# Shaping a minibinder against a diguanylate cyclase

Our target is a diguanylate cyclase from Rhodocyclales, possibly just one domain of it: MAKRPAEDFSVLRRLLALARDFLQASDLSNVLEMAGQAVSELLHSDGSLLLVLDGKEEYVSEFGNRKGFGPVPDRSELLKHARRAITDRTPILLPEVAPNSGLRDGDLPSFGIASLIAYPFPPGKPLGALVSVWYRQGHRKELAQLIPILRLLGEITGAALGNVGFRQSLEDRIVAKTEELAEAERMHAVELVRRDSIEEDIHRLAVTDVMTGLLNRRGFFLHAERSIKLARRQQVQSALIFIDIDRLKTVNDAHGHDVGDDLIKDTGQILQHCFRDADVVARIGGDEFAVFTIDTAQADVLRTRIQEGRADFVARGDRAYPISFSIGIVQCDPMCDLSLTEYLRQADQLMYEQKRKHIPAQ

Our starting minibinder: DDDDDDDDDDDRRSIQSWFNNIFDSLLDLPDDIDPDVYLLIIQDLRDLIKRKRRKLPPHYPPEFRFFFVVMRTIFRYFRDYIDD

Predicted structure:
């Protein structure tokens, strides 16, 4: 039914090999190189040029032996025919190039060219053109018979260029998106660190007395509630200590509030040295301090420790004002479940009773 | 998400390997093969390609589009000989 000459099968095998090679092509230059080689073989041309238009950019590849029996044309002369074929959307077939003037378009016979074909591809809206030339020793006159081969080659080459261009565009977009994402991640990491720092600062202000660096009243209750529960669980003795600075108002009135503040700071330092990091030491009012200590000594030992700490501080010897405390100590039995507030009330009462005793004597 | 990305890359390589195997098989055919036998092989490949295309997702790889253009171009060329 159908006839397939041996030449037709050879052409198809070459086009199939080209298509396979196009699947492995990495860029437009590779596609043009492979296409140009196939054109030279299939057309038996002496030279070929491929022009591809990609937006505003032009890609040009040249193939074949340029050492003819005369001057070899500048690529610009071949490109003129390529561009004309693209613009007109029709092949240009010059089976016999006359040695006559084409004064407007240059003079191809001056370059030894006998025949030329410029074939735009793909059909319809060409994105490129192929130019093939034959020198006089290899002259071929029946260019119209090459159109079926050029149509196949042009369609396959056009598809390959589209495939490579699409892949490159996707790769460019992936690189751009990857860089954009990395920058967003860096900015997000910086913001998270800033937020964590602000949250820590807010917490510190909520539980810390800025003058003494001790816990404030709220910090005392938060930490001491944890410590009293721990003491009960471990079945260890604890104590709550209520301390009031004697005559702070008098010091303020006589020496100014700056000196009164120094007395408050000194009191804080004395208490901080008397107790461990695990103990809860706080300034809970203007002249009032509280300590909650766990796994600890009896009240008499604790009172002696605080008085010795005060004495040691005073003995270092450069304060112009007296440092004196009233102290109430409540021993907290781990078997008893009194609230921290109730222990505070008892310690305050014991301190007040000591304060009354000191007033008559001194 | 990583498994989805790996699956897409594997599908792409599998499709490209499949295309390469088809081209290699056609190129390995003898130069003196009976033209009628060659046309039957081409027709069988057309049918196989149509079945493979139906199994592809709507966002098929660009290599499949290229392969489809190539095979359509070859089938169109042979159609003129078949109809004669």
């Amino acid at each position: 039914m159908a006839k397939r000459p041996a030449e037709d099968f050879s052409v198809l095998r070459r086009l199939l090999a080209l298509a396979r090679d196009f699947l492995q092509a990495s860029d437009l230059s590779n596609v043009l190189e492979m296409a140009g080689q196939a054109v030279s073989e299939l057309l038996h041309s002496d030279g070929s040029l491929l022009l591809v238009l990609d937006g505003k950019e032009e890609y040009v590849s040249e193939f074949g032996n340029r050492k003819g029996f005369g001057p070899v044309p500048d690529r610009s002369e071949l490109l003129k025919h390529a561009r004309r074929a693209i613009t007109d959307r029709t092949p240009i077939l010059l089976p016999e190039v006359a040695p006559n003037s084409g004064l407007r378009d240059g003079d191809l016979p001056s370059f030894g060219i006998a025949s030329l074909i410029a074939y735009p591809f793909p059909p319809g809206k060409p994105l490129g053109a192929l130019v093939s030339v034959w020198y006089r020793q290899g002259h071929r006159k029946e260019l119209a018979q090459l159109i079926p081969i050029l149509r196949l080659l042009g369609e396959i080459t056009g598809a390959a260029l589209g495939n490579v261009g699409f892949r490159q565009s996707l790769e460019d977009r992936i690189v751009a998106k990857t860089e954009e994402l990395a920058e967003a991640e860096r900015m997000h990491a910086v913001e998270l660190v800033r937020r964590d720092s602000i949250e820590e600062d807010i917490h510190r202000l909520a539980v810390t007395d800025v003058m003494t660096g001790l816990l404030n009243r709220r910090g005392f209750f938060l930490h001491a509630e944890r410590s009293i529960k721990l003491a009960r669980r471990q079945q260890v003795q604890s104590a709550l200590i209520f301390i009031d600075i004697d005559r702070l108002k008098t010091v303020n009135d006589a020496h100014g509030h700056d000196v009164g503040d120094d007395l408050i700071k000194d009191t804080g330092q004395i208490l901080q040295h008397c107790f461990r990091d695990a103990d809860v030491v706080a300034r809970i009012g203007g002249d009032e301090f509280a300590v909650f200590t766990i796994d600890t000594a009896q009240a008499d030992v604790l009172r002696t420790r605080i008085q010795e700490g005060r004495a040691d501080f005073v003995a270092r010897g450069d304060r112009a004002y007296p440092i004196s405390f009233s102290i109430g100590i409540v021993q907290c039995d781990p078997m008893c479940d009194l609230s921290l507030t109730e222990y505070l009330r008892q310690a305050d009462q014991l301190m007040y009773e000591q304060k009354r005793k000191h007033i008559p004597a001194q | 998400d990583d498994d989805d990305d790996d699956d897409d890359d594997d599908d792409r390589r599998s499709i490209q390997s499949w295309f390469n195997n088809i081209f290699d098989s056609l190129l390995d055919l003898p130069d003196d093969i009976d033209p009628d036998v060659y046309l039957l092989i081409i027709q069988d490949l057309r049918d196989l390609i149509k079945r493979k295309r139906r199994k592809l997702p709507p966002h098929y790889p660009p290599e499949f589009r290229f392969f489809f253009v190539v095979m359509r171009t070859i089938f169109r060329y042979f159609r003129d000989y078949i109809d004669d």

Every structure and outcome here is a computational prediction, and none comes from an experiment.

## Round 1

We begin with four swaps in the binder: Phe19 to Tyr, Leu26 to Ala, Pro30 to Gln and Tyr81 to Phe. Predicted affinity sinks far below that of the starting design, which remains our template, the best design so far.

In the template's first helix, Phe19 rests on the target's Leu23, and Leu26 on its Leu16. Pro30 grazes target Arg13, while Tyr81 lies against target Arg4 and Pro5. Alanine may strip away useful hydrophobic surface, but the variant cannot be placed reliably, so we can't assign blame.

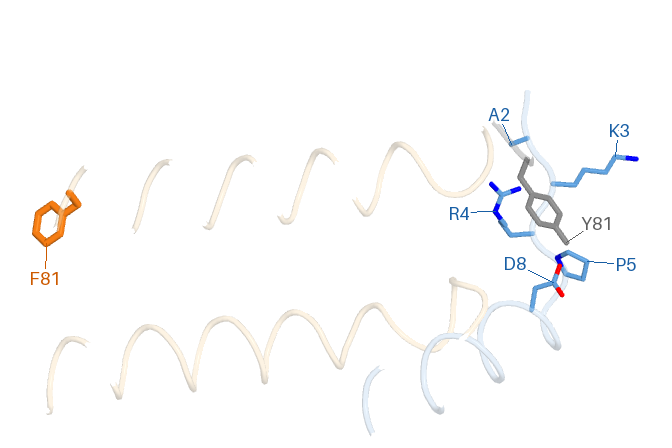
Tyr81 (gray) to Phe (orange), overlaid on the template's pose, with target residues including Arg4, Pro5 and Asp8 in blue. Here and below, any dashes link polar atoms that lie close in one sampled model; the text follows the consensus of the predictions, so the two can differ.

## Round 2

Now take Phe19 to Glu, Leu27 to Val and Leu29 to Val. Interaction with the target is expected to be disfavoured, so the template stays.

Leu27 normally nestles among the target's Arg13, Leu16, Ala17 and Arg20, and both it and Leu29 make backbone hydrogen bonds to that Arg13. We have no dependable pose for the variant. Valine's shorter reach could hurt, as could a charge beside the target's greasy Leu23.

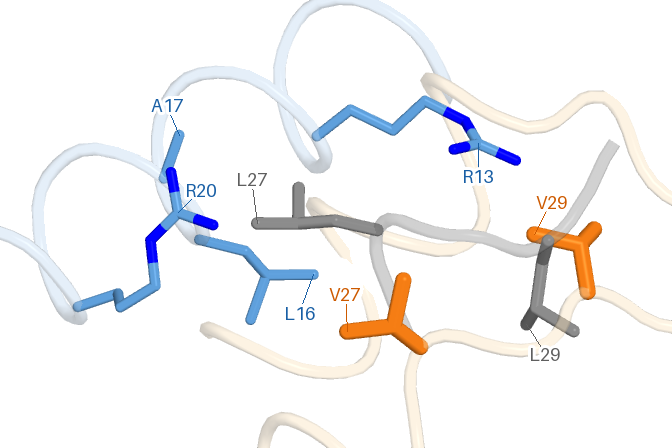
Leu27 to Val and Leu29 to Val, overlaid on the template's pose near target Arg13, Leu16, Ala17 and Arg20.

## Round 3

Next come Leu27 to Tyr, Leu29 to Phe, Phe66 to Arg and Tyr77 to Phe. Computed affinity decreases, and we keep none of them.

Consider Phe66, on the binder's third helix. It occupies a largely hydrophobic pocket that includes target Ala19, Phe22, Leu23 and Ile156, probably a poor home for arginine. Tyr77 also gives up the hydroxyl that can bond to target Asp8. These remain suspicions, because the variant's placement is uncertain.

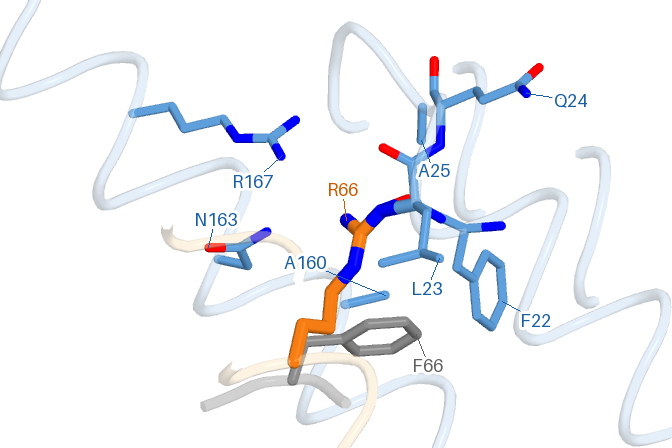
Phe66 to Arg, with target Phe22, Leu23, Ala160, Asn163 and Arg167.

## Round 4

Here is a single swap, Leu27 to Ile. Predicted affinity stays about level with the template, which we retain.

Isoleucine still lies against target Leu16, Ala17 and Arg20, although the contacts with Arg13 drop away. This patch apparently accepts a differently branched hydrocarbon of the same size.

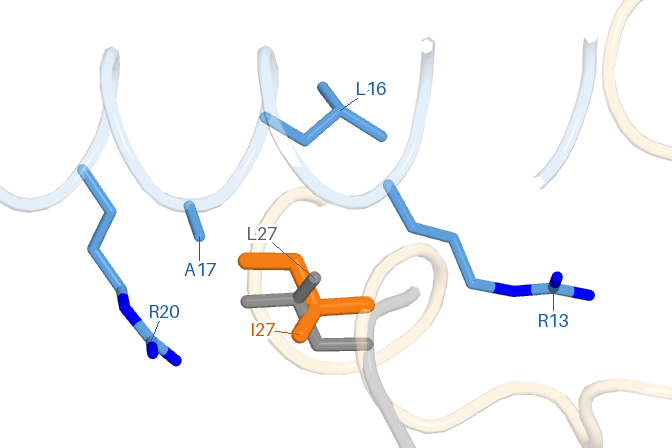
Leu27 to Ile, with target Arg13, Leu16, Ala17 and Arg20.

## Round 5

With Asp31 to Thr, Tyr38 to Phe and Pro62 to Met, the interaction is expected to be essentially unaffected. The template stands.

The binder's loop loses its salt bridge from Asp31 to target Arg13. Meanwhile Phe38, on the second helix, reaches target Leu12 as well as Phe9, and Met62 touches target Asn163 as well as Phe166. Gains and losses may cancel, or each may matter little.

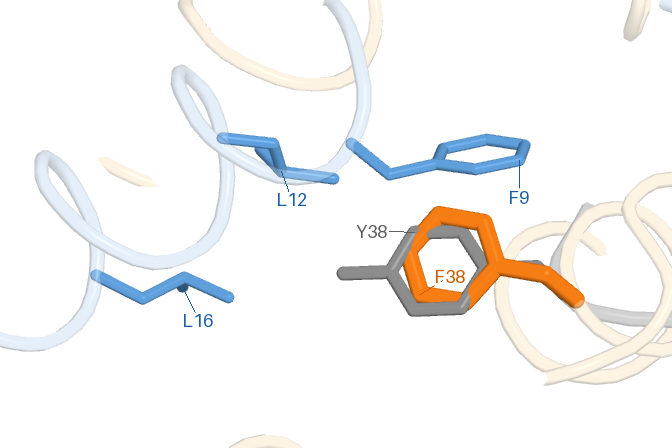
Tyr38 to Phe, with target Phe9, Leu12 and Leu16.

## Round 6

What about Phe23 to Thr, Leu27 to Gln, Val70 to Ile and Phe78 to Ile? Modelled affinity decreases, so we leave these behind.

Phe23 spans the target's Leu16, Ala19, Arg20 and Leu23, with the binder's Leu27 alongside. Making both polar plausibly weakens that hydrophobic seam. But Val70, against target Ala19 and Ile156, and Phe78, against target Phe9 and Leu12, change too, and no trustworthy pose emerges to guide us.

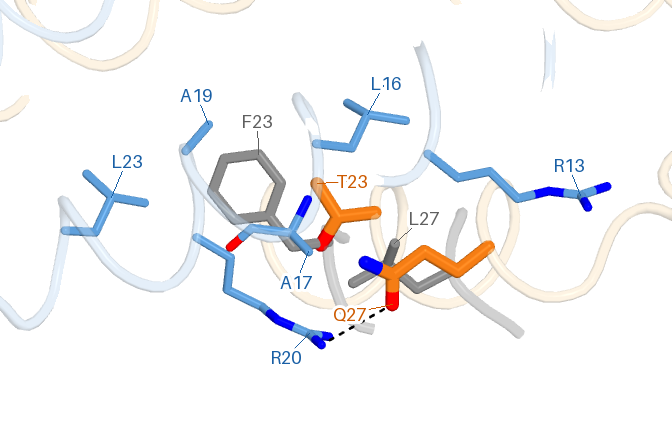
Leu27 to Gln and Phe23 to Thr, with target Arg13, Leu16, Ala19, Arg20 and Leu23.

## Round 7

Now we have Asp24 to Tyr, Leu27 to Phe and Phe66 to Asp. Predicted affinity falls far below the template's, and the swaps are dropped.

Tyrosine cannot reproduce Asp24's salt bridge to target Arg20, and position 27 grows bulkier. Aspartate at 66 offers a small, charged group to the hydrophobic pocket, where shedding its water would be costly. That is a likely culprit, though the new contacts can't be determined.

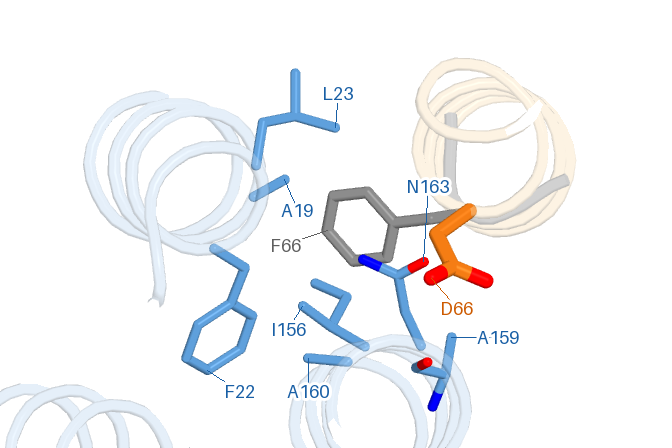
Phe66 to Asp, with target Ala19, Phe22, Leu23 and Ile156.

## Round 8

Under Asp31 to Pro alone, the interaction is predicted to be about unchanged, and we keep the template.

Proline only brushes the target's Phe9 and Arg13. The salt bridge is gone again, as is the hydrogen bond from binder Tyr77 to target Asp8, which suggests that neither is essential.

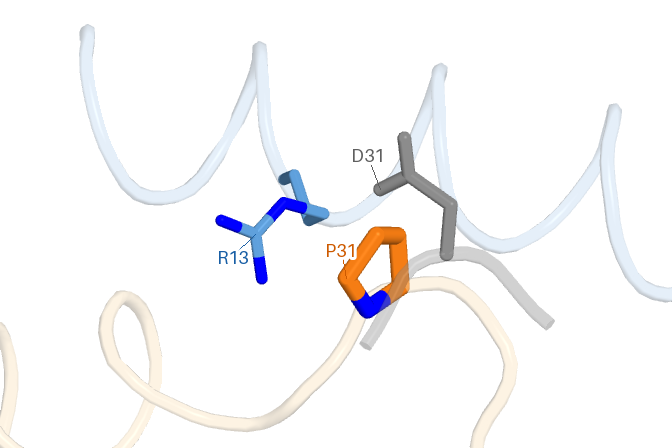
Asp31 to Pro, with target Arg13.

## Round 9

Next is Phe78 to Val, on the third helix. Computed affinity increases greatly, and this becomes our template.

Notice that the residue itself now does less. Phenylalanine pressed on target Phe9 and Leu12, whereas valine hardly reaches Leu12. However, the binder's Tyr38 and Ile74 now settle against that leucine, and Pro62 meets target Asn163. Perhaps the ring was crowding its neighbours. Similar contacts appear in neutral rounds, though, so they don't fully explain the gain.

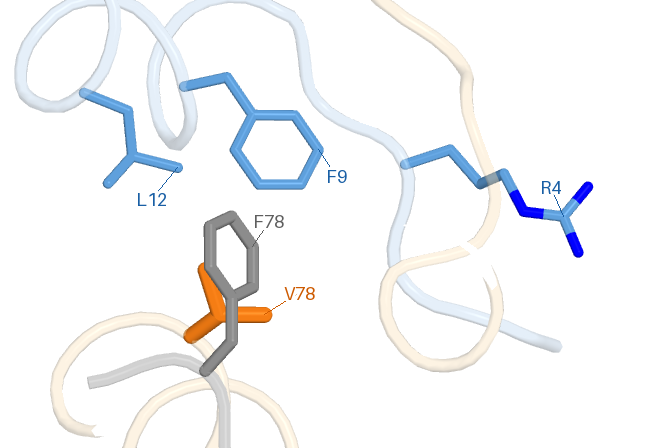
Phe78 to Val, with target Arg4, Phe9 and Leu12.

## Round 10

On that background we try Asp31 to Gly, Ile74 to Val and Asp84 to Asn. Predicted affinity stays roughly level, so the template holds.

Glycine forfeits the bridge to target Arg13. The shorter Val74 keeps target Leu12 but lets go of Leu16, at no evident net cost. Binder position 84 has no lasting contact either way.

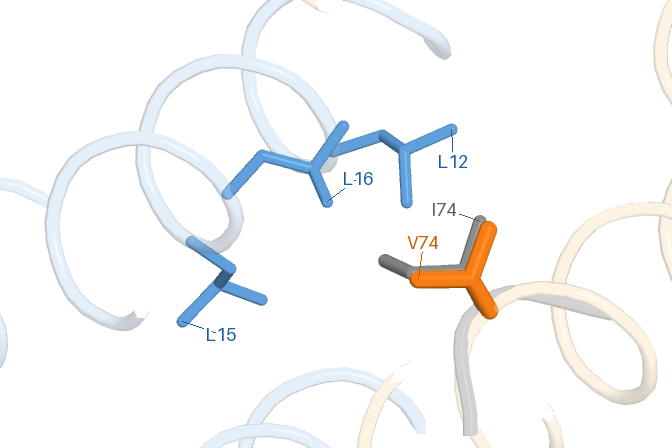
Ile74 to Val, with target Leu12, Leu15 and Leu16.

## Round 11

With Asp31 to Asn, binding is expected to be largely unaffected, and the swap isn't adopted.

A neutral hydrogen bond to target Arg13 replaces the salt bridge. Once more, the negative charge on this loop looks dispensable.

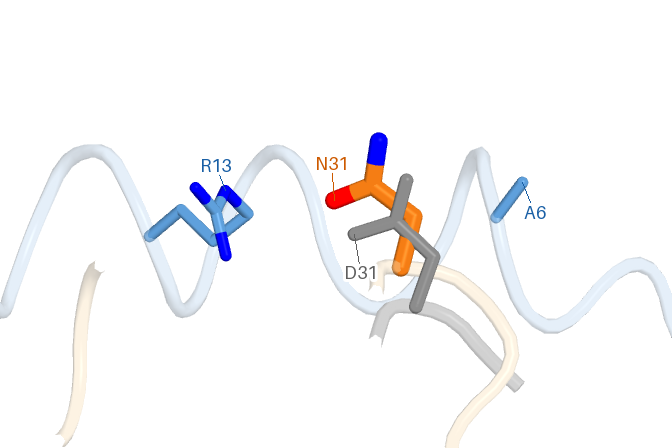
Asp31 to Asn, with target Ala6 and Arg13.

## Round 12

Now take Phe19 to Leu, Asn20 to Ser, Leu27 to Ile and Tyr38 to Phe. Modelled affinity increases, and all four enter the template.

Leu19 keeps a hydrocarbon against target Leu23, and Ser20, like the asparagine, only skims the surface. Ile27 gains a backbone hydrogen bond to target Arg13 while easing off Arg20. Position 38 shifts from target Leu12 to Phe9, and the binder's Tyr77 picks up target Pro148. These conservative changes may refine the fit together, but none can claim the credit. Remember that Ile27 alone was neutral on the earlier template.

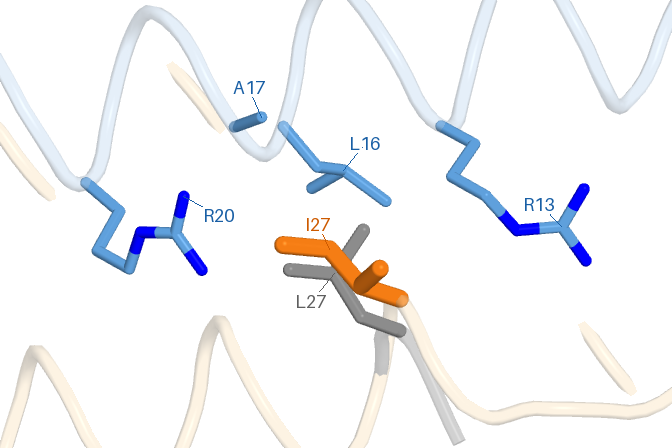
Leu27 to Ile, beside target Arg13, Leu16, Ala17 and Arg20.

## Round 13

Here come Pro30 to Trp, Ile33 to Tyr, Arg76 to Trp and Tyr81 to Phe. Predicted affinity sinks below the template's, so we discard them.

Trp30 spreads over target Phe9, Leu12 and Arg13, where proline only grazed Phe9. Position 33 leaves target Phe9 for Arg4, Trp76 loses a faint contact with target Glu155, and Phe81 gives up hydrogen bonds to target Arg4 and Asp8. The binder's Ile27 and Leu29 also lose their backbone bonds to Arg13. The bulkier loop may be buying new contacts by displacing better ones.

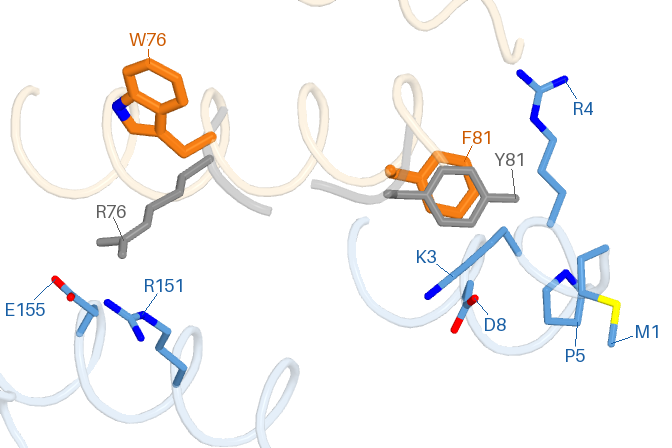
Tyr81 to Phe and Arg76 to Trp, with target Lys3, Arg4, Asp8, Arg151 and Glu155.

## Round 14

Along the third helix, we change Phe66 to Tyr, Val70 to Thr and Thr73 to Ser. The interaction is predicted to be favoured, and the template takes all three.

Tyr66 keeps a ring in the pocket, adding a hydrogen bond to the backbone of target Ala19 and contact with Asn163. Thr70 leaves that alanine but stays on target Ile156. Ser73 releases target Leu152 yet still bonds to Glu155. Unlike arginine or aspartate, tyrosine adds polarity while preserving aromatic packing, an attractive explanation that this combined change cannot prove.

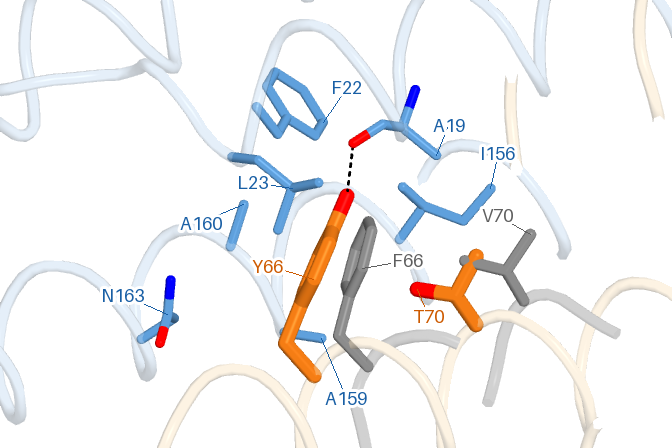
Phe66 to Tyr and Val70 to Thr, with target Ala19, Phe22, Leu23, Ile156 and Asn163.

## Round 15

Now consider Tyr81 to Ala. Computed affinity is roughly maintained, and the template keeps its tyrosine.

Alanine loses the hydrogen bond and most of the contact with target Asp8. The pose shifts, bringing binder Leu29 onto target Phe9 and binder Ile74 onto target Leu12, which may compensate.

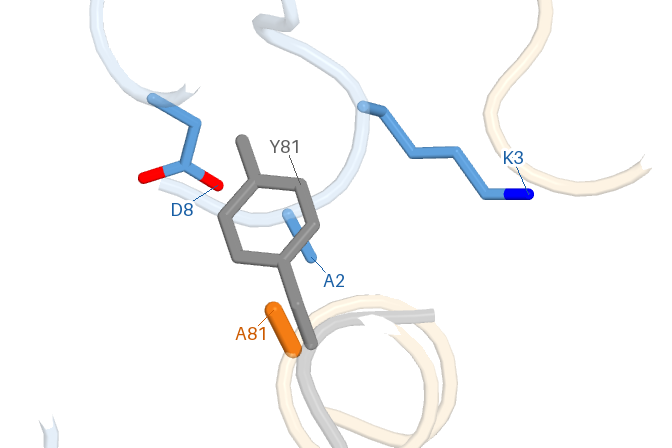
Tyr81 to Ala, with target Ala2, Lys3 and Asp8.

## What this target wants

Our best design comes from round 14 and is predicted to bind far better than the start: DDDDDDDDDDDRRSIQSWLSNIFDSLIDLPDDIDPDVFLLIIQDLRDLIKRKRRKLPPHYPPEFRYFFVTMRSIFRYVRDYIDD

It carries Leu19, Ser20, Ile27, Phe38, Tyr66, Thr70, Ser73 and Val78, and its interface is modelled with confidence.

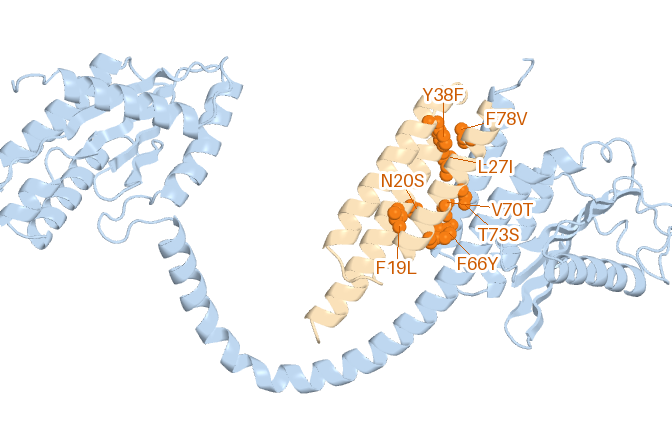
The final complex, with the target pale blue, the binder pale orange and the changed side chains as orange spheres.

So what should you take away? The predictions favour a hydrophobic face built mainly from the binder's first and third helices. On the first, that means nonpolar side chains at 19, 23, 26 and 27, covering target Leu16 and Leu23. On the third, they favour an aromatic ring at 66, best as tyrosine alongside Thr70 and Ser73, with Ile74 and Tyr77 continuing the packing. The clearest single preference is for valine over phenylalanine at 78.

Binder position 31 is forgiving, and 81 tolerates alanine. The things to avoid, judging only from combined swaps, are charge at 19 or 66, small or polar replacements at 23, 26 and 27, and bulky aromatics from 27 into the following loop.